Variants of a Nanobody against a DUF4258 Domain-Containing Protein

The target is a DUF4258 domain-containing protein from Actinomycetes, and the binder is a nanobody; residues are numbered sequentially along each chain.

Target sequence: MRIHLGLVTATPSVERKLRSKHRGLTLADVRAAIQWPAVCASAWDDHPEYGRRLMAIGNDGRGEIVCYLTPIPYWDEDADTWALRTAWRL

Starting nanobody sequence: EVQLQESGGGLVQAGGSLRLSCAASGSISKYDLMGWYRQAPGKQREVVAVILITGTILYVDSVKGRFTISRDNAKNTVYLQMNSLKPEDTAVYYCNVRRIGSPGTAEWGKGTLVTVSS

Backbone model:
């Protein structure tokens, strides 16, 4: 079963956090790395504190970005639309 | 800081297998993300396979079912078993360890060339 990151979304709060605390990272950078048709590596990650999230790693042309996402709706692992929770440039 | 040395690259015919090794000069326990990246001539570096300290493993779709990442904690070594190799797997393969969220912690190997002939 393949994960399809058709649309990656983010709240203004998440975008502000990435910009201010994650070295100026933007939603556009994240989309370039992992949103279809970009090719990325992904797997479900079960974090003891944050729970089940999709982990995805791609390259936006300037380097690797690691992303953590939840599907929309949160219970639908076949979702096309995903909410970005956080990301870091590696 | 640790130093990483890749080995196991070489020339192989399509359909063949290679096993890459990445030996660290010391403990890699402080790193939470370890794995393999590749860069073909004229292309950007891409993630191939990574393993988290928690045990989570990620593969790029083009290698799923063909490549297997593993680690040996006692030897501070990360492996990439590459089966059913294709010409498009031709690249320099790099090992990397890093700590997510901590810029500047990344350590890269010098790379090992894998050439897959048709």
């Amino acid at each position: 079963m393949r994960i399809h990151l058709g649309l990656v979304t983010a709240t203004p709060s998440v975008e502000r956090k990435l910009r201010s605390k994650h070295r100026g990272l933007t939603l556009a950078d994240v989309r370039a790395a992992i949103q279809w048709p970009a090719v990325c590596a992904s797997a479900w990650d079960d974090h003891p504190e944050y729970g089940r999230r999709l982990m995805a790693i791609g390259n936006d042309g300037r380097g690797e970005i690691v992303c953590y996402l939840t599907p929309i709706p949160y219970w639908d692992e076949d979702a096309d639309t995903w909410a970005l929770r956080t990301a870091w440039r590696l | 800081e640790v130093q990483l040395q890749e080995s196991g690259g070489g020339l192989v015919q399509a359909g063949g297998s290679l096993r890459l090794s990445c030996a660290a000069s010391g403990s890699i326990s402080k790193y939470d993300l370890m794995g393999w990246y590749r860069q073909a001539p004229g292309k950007q570096r891409e993630v191939v396979a990574v393993i988290l300290i928690t045990g989570t493993i990620l593969y790029v779709d083009s290698v799923k079912g063909r490549f297997t990442i593993s680690r040996d904690n006692a030897k501070n070594t990360v492996y990439l078993q590459m089966n059913s190799l294709k010409p498009e797997d031709t690249a320099v393969y790099y090992c990397n360890v890093r700590r997510i969220g901590s810029p500047g912690t990344a350590e890269w190997g010098k790379g090992t060339l894998v050439t897959v002939s048709s």

All structures and binding effects described here are computed predictions; none has been measured in a laboratory.

The first variant carries R98Q, in CDR3. In the starting design, the binder's Arg98 lies against Leu90 of the target. The edit is predicted to be beneficial, and R98Q is carried forward into the current lead. Gln98 makes only light contact with Trp88, Arg89 and Leu90, while the modelled pose shifts: the binder's Leu33 moves from the target's Ile57 to Val66, and Tyr37 gains contact with Leu90. One plausible reason is charge, since glutamine no longer places a positive group near the target's Arg89.

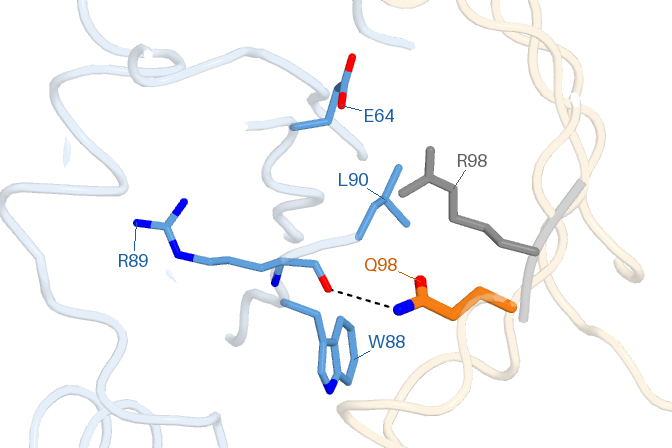
Close-up of R98Q with target residues Glu64, Trp88, Arg89 and Leu90; the old side chain is gray, the new one orange and the target's residues blue. Only one of the repeated predictions is pictured each time, with dashes for its possible hydrogen bonds; a bond that most other predictions lack is treated as absent in the text.

The next variant tests L58W, in CDR2. Leu58 of the binder sits among Ala41, Ser42, Ala43, Met55 and Ile57 of the target, a largely nonpolar patch. With tryptophan there, the modelled interface deteriorates by a large margin, and the current lead is unchanged. Trp58 still reaches all of these residues except Ser42, but contacts around it disappear: Arg45 loses its backbone hydrogen bond to Asn59, Val50 its contact with Ile57, and Thr56 its contact with Asp45. The larger ring system probably fits this site less well than leucine does.

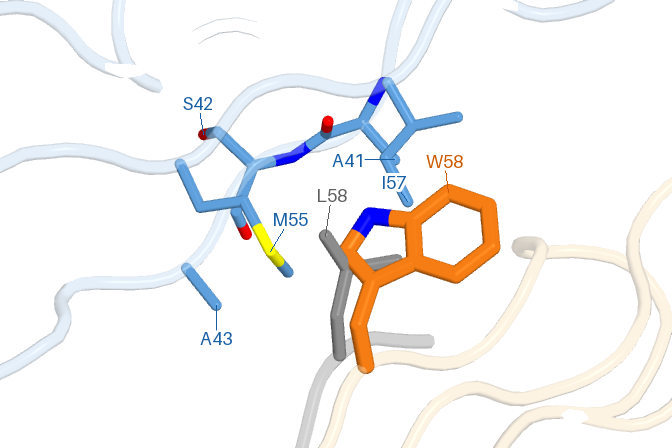
Close-up of L58W with target residues Ala41, Ser42, Ala43, Met55 and Ile57.

V50P changes another CDR2 position, where the binder's Val50 rests against the target's Ile57. Predicted affinity is far lower, so valine stays in the lead. The proline variant yields no pose that can be trusted, and its contacts therefore cannot be compared. Proline's ring restricts the backbone, which may be what this segment cannot accommodate.

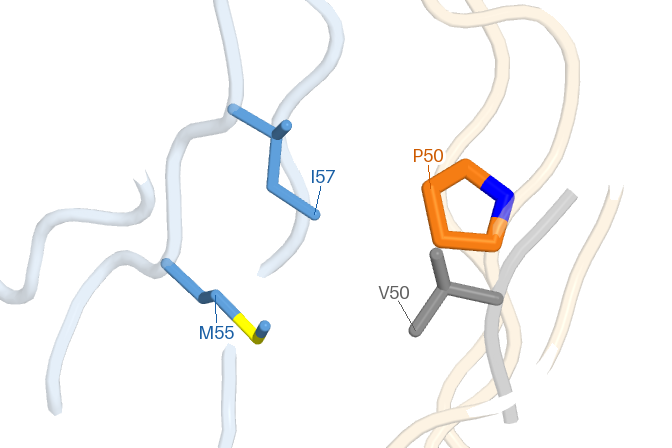
Close-up of V50P with target residues Met55 and Ile57.

L52R/A106W pairs an edit in CDR2 with one in CDR3. Leu52 contacts the target's Asp45 and Met55, and Ala106 contacts Leu90. Together the edits are predicted to be neutral, and neither is adopted. Arg52 forms a salt bridge with Asp45 and a hydrogen bond with Tyr68, while Trp106 makes only slight contact with Arg89 and Leu90. Elsewhere, Thr54 loses contact with Asp45, Thr56 loses a hydrogen bond to the backbone of Trp44, and Pro103 leaves His22. The new charge pairing may be offset by these losses, though the two edits cannot be separated.

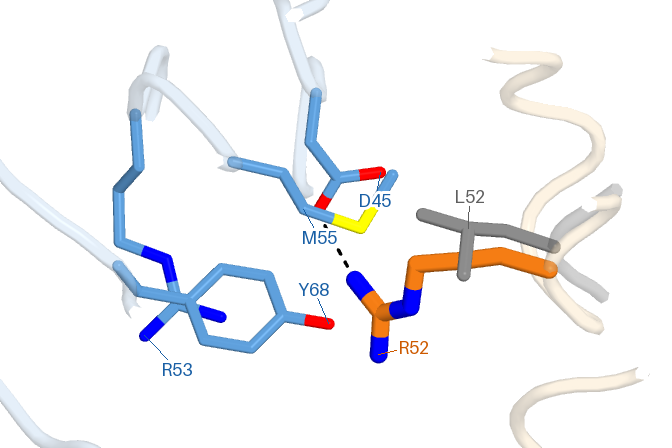
Close-up of L52R with target residues Asp45, Arg53, Met55 and Tyr68.

L52R/L58R places two arginines in CDR2. One replaces the leucine beside Asp45 and Met55; the other replaces the leucine surrounded by Ala41, Ser42, Ala43, Met55 and Ile57. The double variant underperforms the current lead in silico by a wide margin and is dropped. No reliable pose emerges for either arginine. Because L52R is neutral alongside A106W, suspicion falls on L58R, which would bring a charge into a mostly nonpolar patch, but this pair does not isolate it.

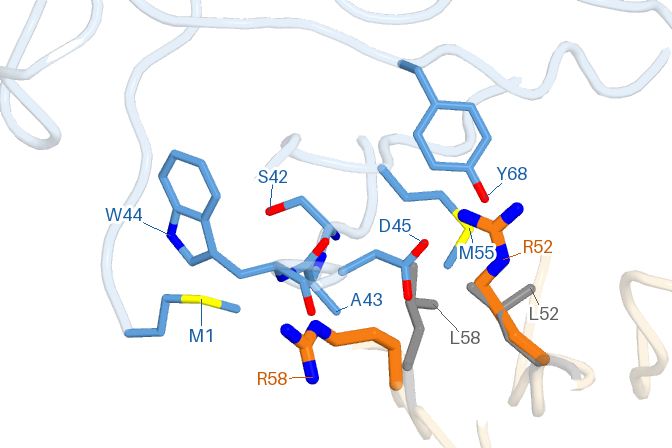
Close-up of L58R and L52R, with the variant laid onto the earlier design's pose and target residues Met1, Ser42, Ala43, Trp44, Asp45, Met55 and Tyr68.

L58Y is tried alone, replacing the same CDR2 leucine and its five target contacts with a polar aromatic residue. Predicted affinity drops sharply, and Leu58 remains in the lead. The nanobody adopts a different modelled pose, in which Tyr58 contacts Ile57 and Glu64 and forms a hydrogen bond with Glu64. That polar contact does not appear to compensate for losing the small nonpolar surface around Ala41 and Ala43.

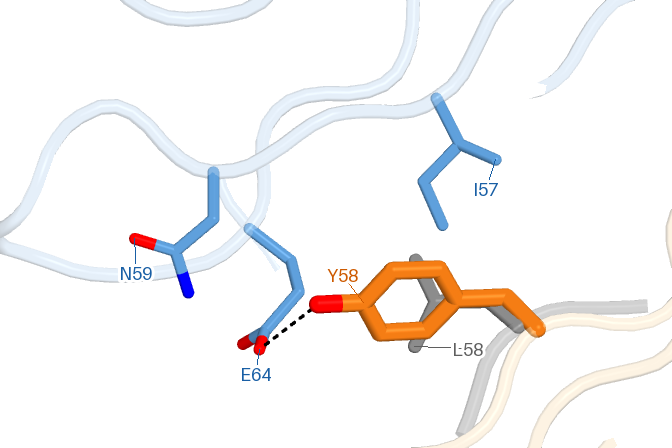
Close-up of L58Y, with the old binder laid onto the new pose and target residues Ile57, Asn59 and Glu64.

I53K/I57L affects two CDR2 residues at the margin of the interface. The binder's Ile53 has no steady contact with the target, and its Ile57 only grazes Ala43. This pair outperforms the current lead in silico, and both edits are carried forward. Lys53 still lacks a steady contact and Leu57 still only grazes Ala43. Ser102 gains a hydrogen bond with the target's His22, but Thr54, Thr56 and Pro103 lose contacts with Asp45, the backbone of Trp44 and His22, respectively. The contacts do not explain the improvement, nor do they show which edit matters.

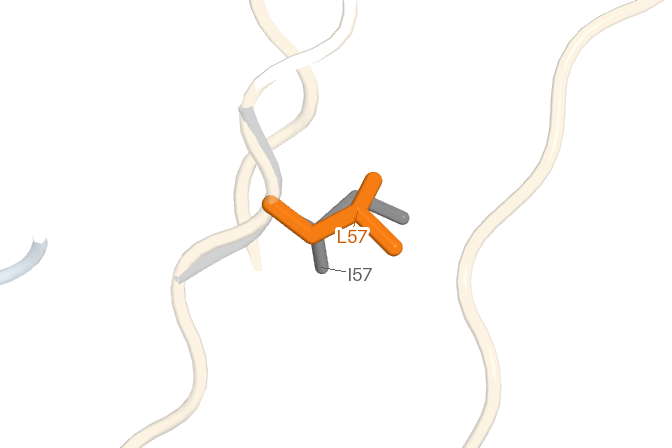
Close-up of I57L; no target residue is close enough to be drawn.

L52F/I100T combines CDR2 and CDR3. Leu52 touches the target's Asp45 and Met55, while the binder's Ile100 lies against Trp88. The modelled interface deteriorates, and both original residues stay. Phe52 and Thr100 keep those same contacts, but Leu58 loses Met55 and Pro103 loses Arg23. Threonine is more polar than isoleucine and may suit the aromatic surface of Trp88 less well; the effect of phenylalanine remains unresolved.

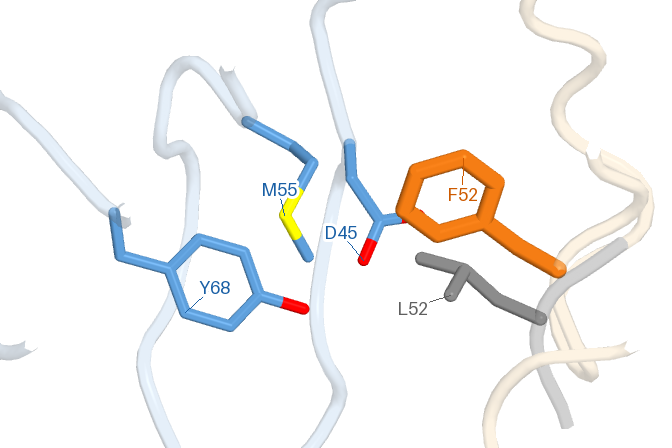
Close-up of L52F with target residues Asp45, Met55 and Tyr68.

L58K/G101Y joins a charged substitution in CDR2 to an aromatic one in CDR3. Leu58 has its usual five contacts, from Ala41 to Ile57, and Gly101 sits lightly against His22. The result is a large predicted loss of affinity, leaving the lead as it was. Neither new side chain has a dependable modelled position. A lysine charge is poorly matched to the nonpolar patch around residue 58, which offers a likely reason, although G101Y could also contribute.

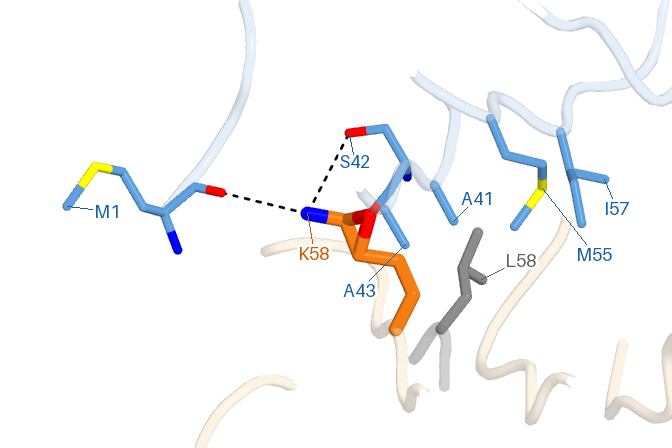
Close-up of L58K with target residues Met1, Ala41, Ser42, Ala43, Met55 and Ile57.

L52T/A106G shortens two side chains. Before the edits, Leu52 in CDR2 contacts Asp45 and Met55 of the target, and Ala106 in CDR3 contacts Leu90. The pair is predicted to be beneficial and enters the current lead. Thr52 retains Met55 but not Asp45, Gly106 has no steady contact, and Thr54 loses a hydrogen bond with Asp45. Since the listed contacts shrink, they do not account for the gain, and the contribution of each edit is unknown.

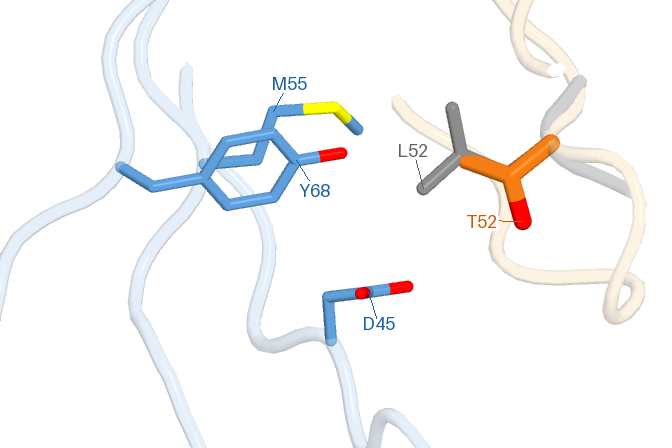
Close-up of L52T with target residues Asp45, Met55 and Tyr68.

I100V/G101D alters adjacent CDR3 positions. Ile100 lies against the target's Tyr68 and Trp88, and Gly101 makes a backbone hydrogen bond to Trp88. In silico, the pair performs about as well as the lead, which is retained. Val100 preserves both aromatic contacts. Asp101 forms a salt bridge with Lys17 and hydrogen bonds with His22 and Thr86, but Ser102 loses its contacts with Lys21 and His22, and Val50 loses Ile57. The added charge pairing may simply be balanced by those losses.

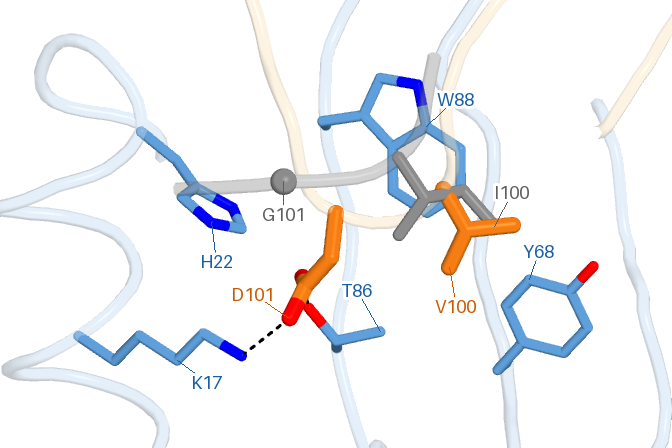
Close-up of G101D and I100V with target residues Lys17, His22, Tyr68, Thr86 and Trp88.

L33P/G104N spans CDR1 and CDR3. Leu33 contacts Val66 of the target, while Gly104 makes a backbone hydrogen bond to Arg23. Predicted affinity is essentially unchanged, and neither edit is kept. Pro33 contacts Met55 instead, and Asn104 lies against Trp88. Thr54 and Thr56 gain polar contacts around Asp45, His47 and Trp44, whereas Ser102 again loses Lys21 and His22. This exchange of contacts is consistent with a neutral result, but it does not reveal the separate effects.

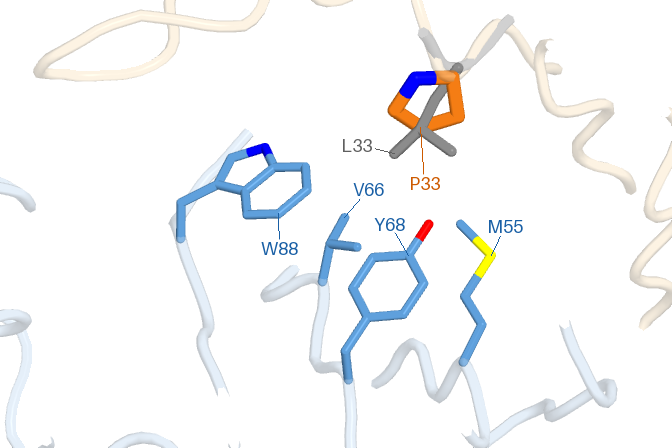
Close-up of L33P with target residues Met55, Val66, Tyr68 and Trp88.

L58W/T105Y revisits tryptophan in CDR2, now in the updated lead and together with a CDR3 edit. Leu58 contacts the same five target residues as before, and Thr105 lightly touches Arg23. The modelled interface deteriorates severely, so the pair is not adopted. Trp58 now contacts only Ile57 and Glu64, and Tyr105 has no steady contact. New interactions of Asp32 with His47 and of Thr52 with Asp45 accompany the loss of Val47's contact with Ile57, Thr56's with Asp45, and Asp61's salt bridge with Arg2. The bulk of Trp58 is a likely cause, in line with L58W alone, but T105Y is not isolated.

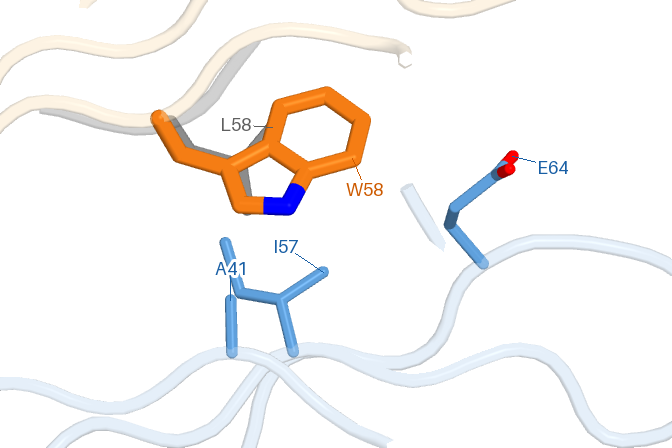
Close-up of L58W, with the old binder laid onto the new pose and target residues Ala41, Ile57 and Glu64.

T56V is a single edit in CDR2, where Thr56 both contacts the target's Asp45 and forms a hydrogen bond with it. The substitution is predicted to be neutral, and threonine remains. Val56 still lies against Asp45 but, with a nonpolar side chain, makes no hydrogen bond. That bond therefore seems to contribute little to the predicted affinity.

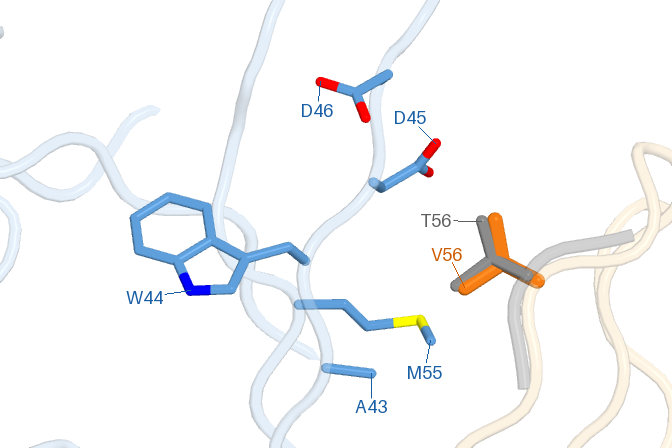
Close-up of T56V with target residues Ala43, Trp44, Asp45, Asp46 and Met55.

T54N changes a nearby CDR2 residue. Thr54 lies at the edge of the interface, with faint contact to Asp45 and Pro48 of the target. The variant neither outperforms nor underperforms the lead appreciably, so Thr54 is retained. Asn54 forms a hydrogen bond to the backbone of Asp46. An extra polar contact at this edge apparently adds little.

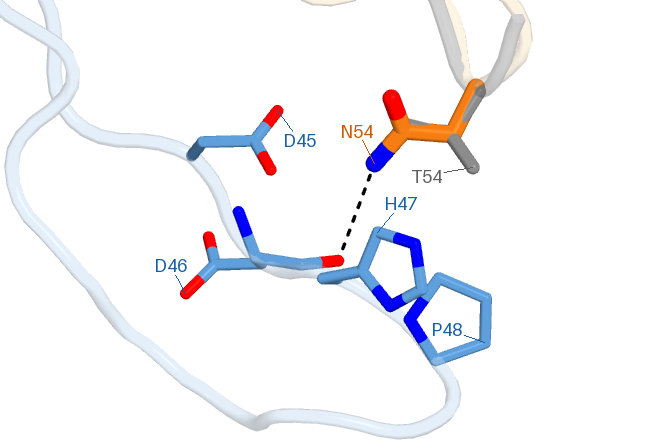
Close-up of T54N with target residues Asp45, Asp46, His47 and Pro48.

L58I/T105P makes a conservative change in CDR2 and introduces proline in CDR3. Leu58 occupies its patch of Ala41, Ser42, Ala43, Met55 and Ile57, and Thr105 lightly touches Arg23. Predicted affinity is much lower, and the lead keeps both original residues. Ile58 retains all but the target's Ile57, and Pro105 makes faint contact with Arg23 and Leu90. Ser102 loses Lys21 and His22, and Pro103 loses Arg23. Isoleucine's different shape may fit less well, but the proline could be equally responsible.

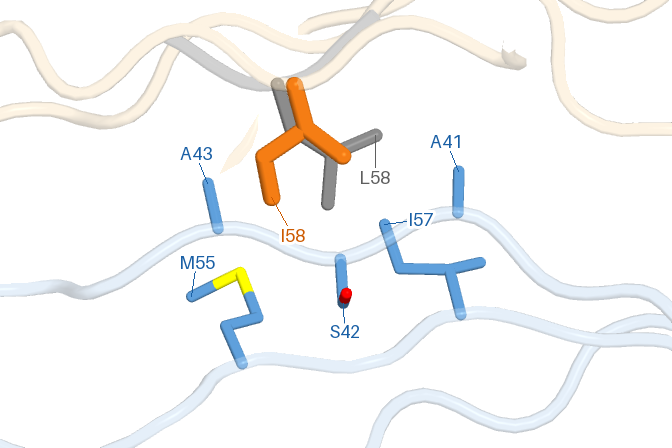
Close-up of L58I with target residues Ala41, Ser42, Ala43, Met55 and Ile57.

P103Q/G104V changes neighbouring residues in CDR3. Pro103 contacts Arg23 of the target, and Gly104 makes a backbone hydrogen bond to the same residue. The two edits together are predicted to be neutral and are not carried forward. Gln103 has no steady contact, while Val104 lies against Trp88 and Gln98 gains a hydrogen bond with Trp88. Asp61's salt bridge with Arg2 and Ser102's contacts with Lys21 and His22 are lost. New contacts at Trp88 may offset these losses.

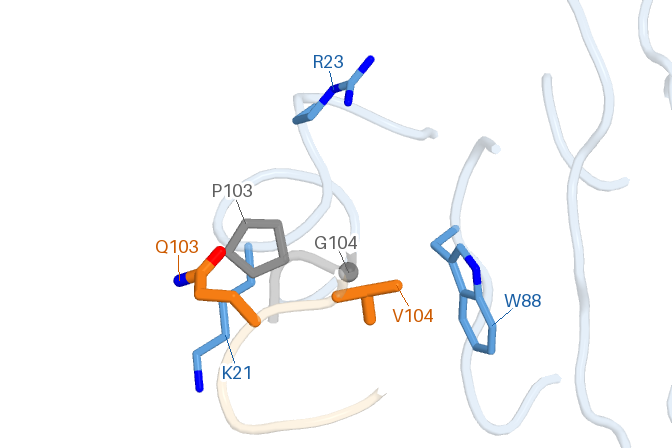
Close-up of G104V and P103Q with target residues Lys21, Arg23 and Trp88.

G101V isolates a CDR3 position whose glycine makes a backbone hydrogen bond to the target's Trp88. The modelled interface is effectively unchanged, and glycine stays. Val101 preserves the hydrogen bond, as is reasonable for an interaction made by the binder's backbone rather than its side chain.

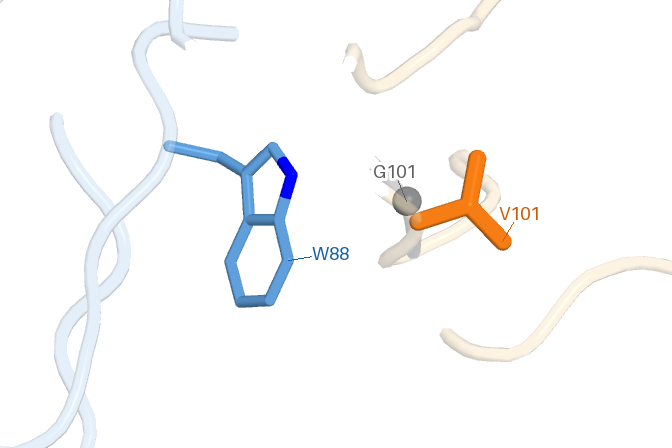
Close-up of G101V with target residue Trp88.

S102N replaces one small polar CDR3 residue with a slightly larger one. Ser102 contacts Lys21 of the target and forms a hydrogen bond with His22. The edit is predicted to be neutral, and the lead is retained. Asn102 keeps both interactions and adds further contact with His22, so the similar polarity of the two side chains fits the result.

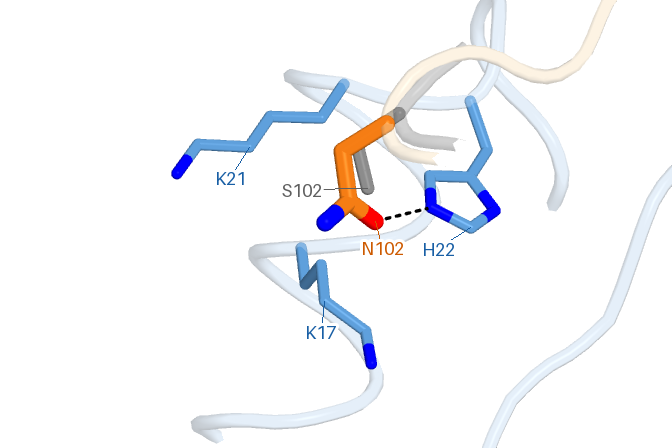
Close-up of S102N with target residues Lys17, Lys21 and His22.

The best design overall is therefore the one reached with L52T/A106G, which also carries R98Q and I53K/I57L. Its predicted affinity is far higher than that of the starting nanobody.

Final nanobody sequence: EVQLQESGGGLVQAGGSLRLSCAASGSISKYDLMGWYRQAPGKQREVVAVITKTGTLLYVDSVKGRFTISRDNAKNTVYLQMNSLKPEDTAVYYCNVQRIGSPGTGEWGKGTLVTVSS

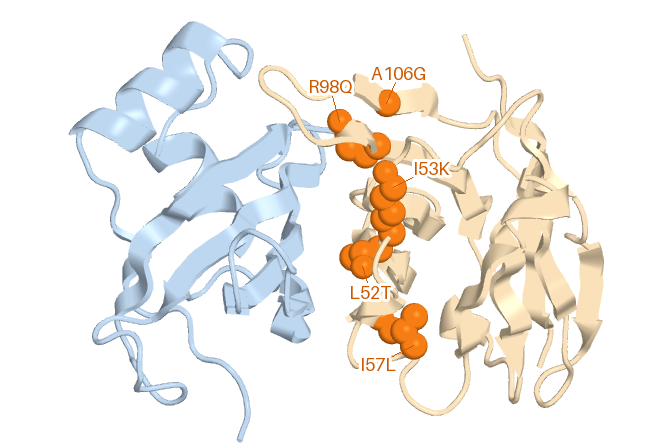
The whole final complex, with the target pale blue, the binder pale orange and the side chains that differ from the start shown as orange spheres.

Taken together, the predictions favor a binder that presents a compact nonpolar side chain to the target's Ala41, Ala43, Met55 and Ile57. Leucine at position 58 fills this role, and every variant that replaces it is much worse. Tryptophan and tyrosine fail as single edits; arginine, lysine and isoleucine were tried only in combination, so their individual effects are less certain. Val50 supports the same region, and proline should be avoided there. Around the target's Trp88 and Tyr68, a nonpolar residue at position 100 is favored: valine is tolerated alongside G101D, while threonine appears in a weaker pair. At position 98, neutral glutamine is preferred to arginine near Arg89. Position 52 accepts threonine in a favorable pair and arginine in a neutral one, so it does not require leucine. Positions 54, 56, 101 and 102 tolerate the single edits tested, which suggests that extra polar contacts at the rim bring little predicted benefit. The framework residue Arg45, which pairs with the target's Glu64, was never varied; keeping it is sensible, but its importance remains untested.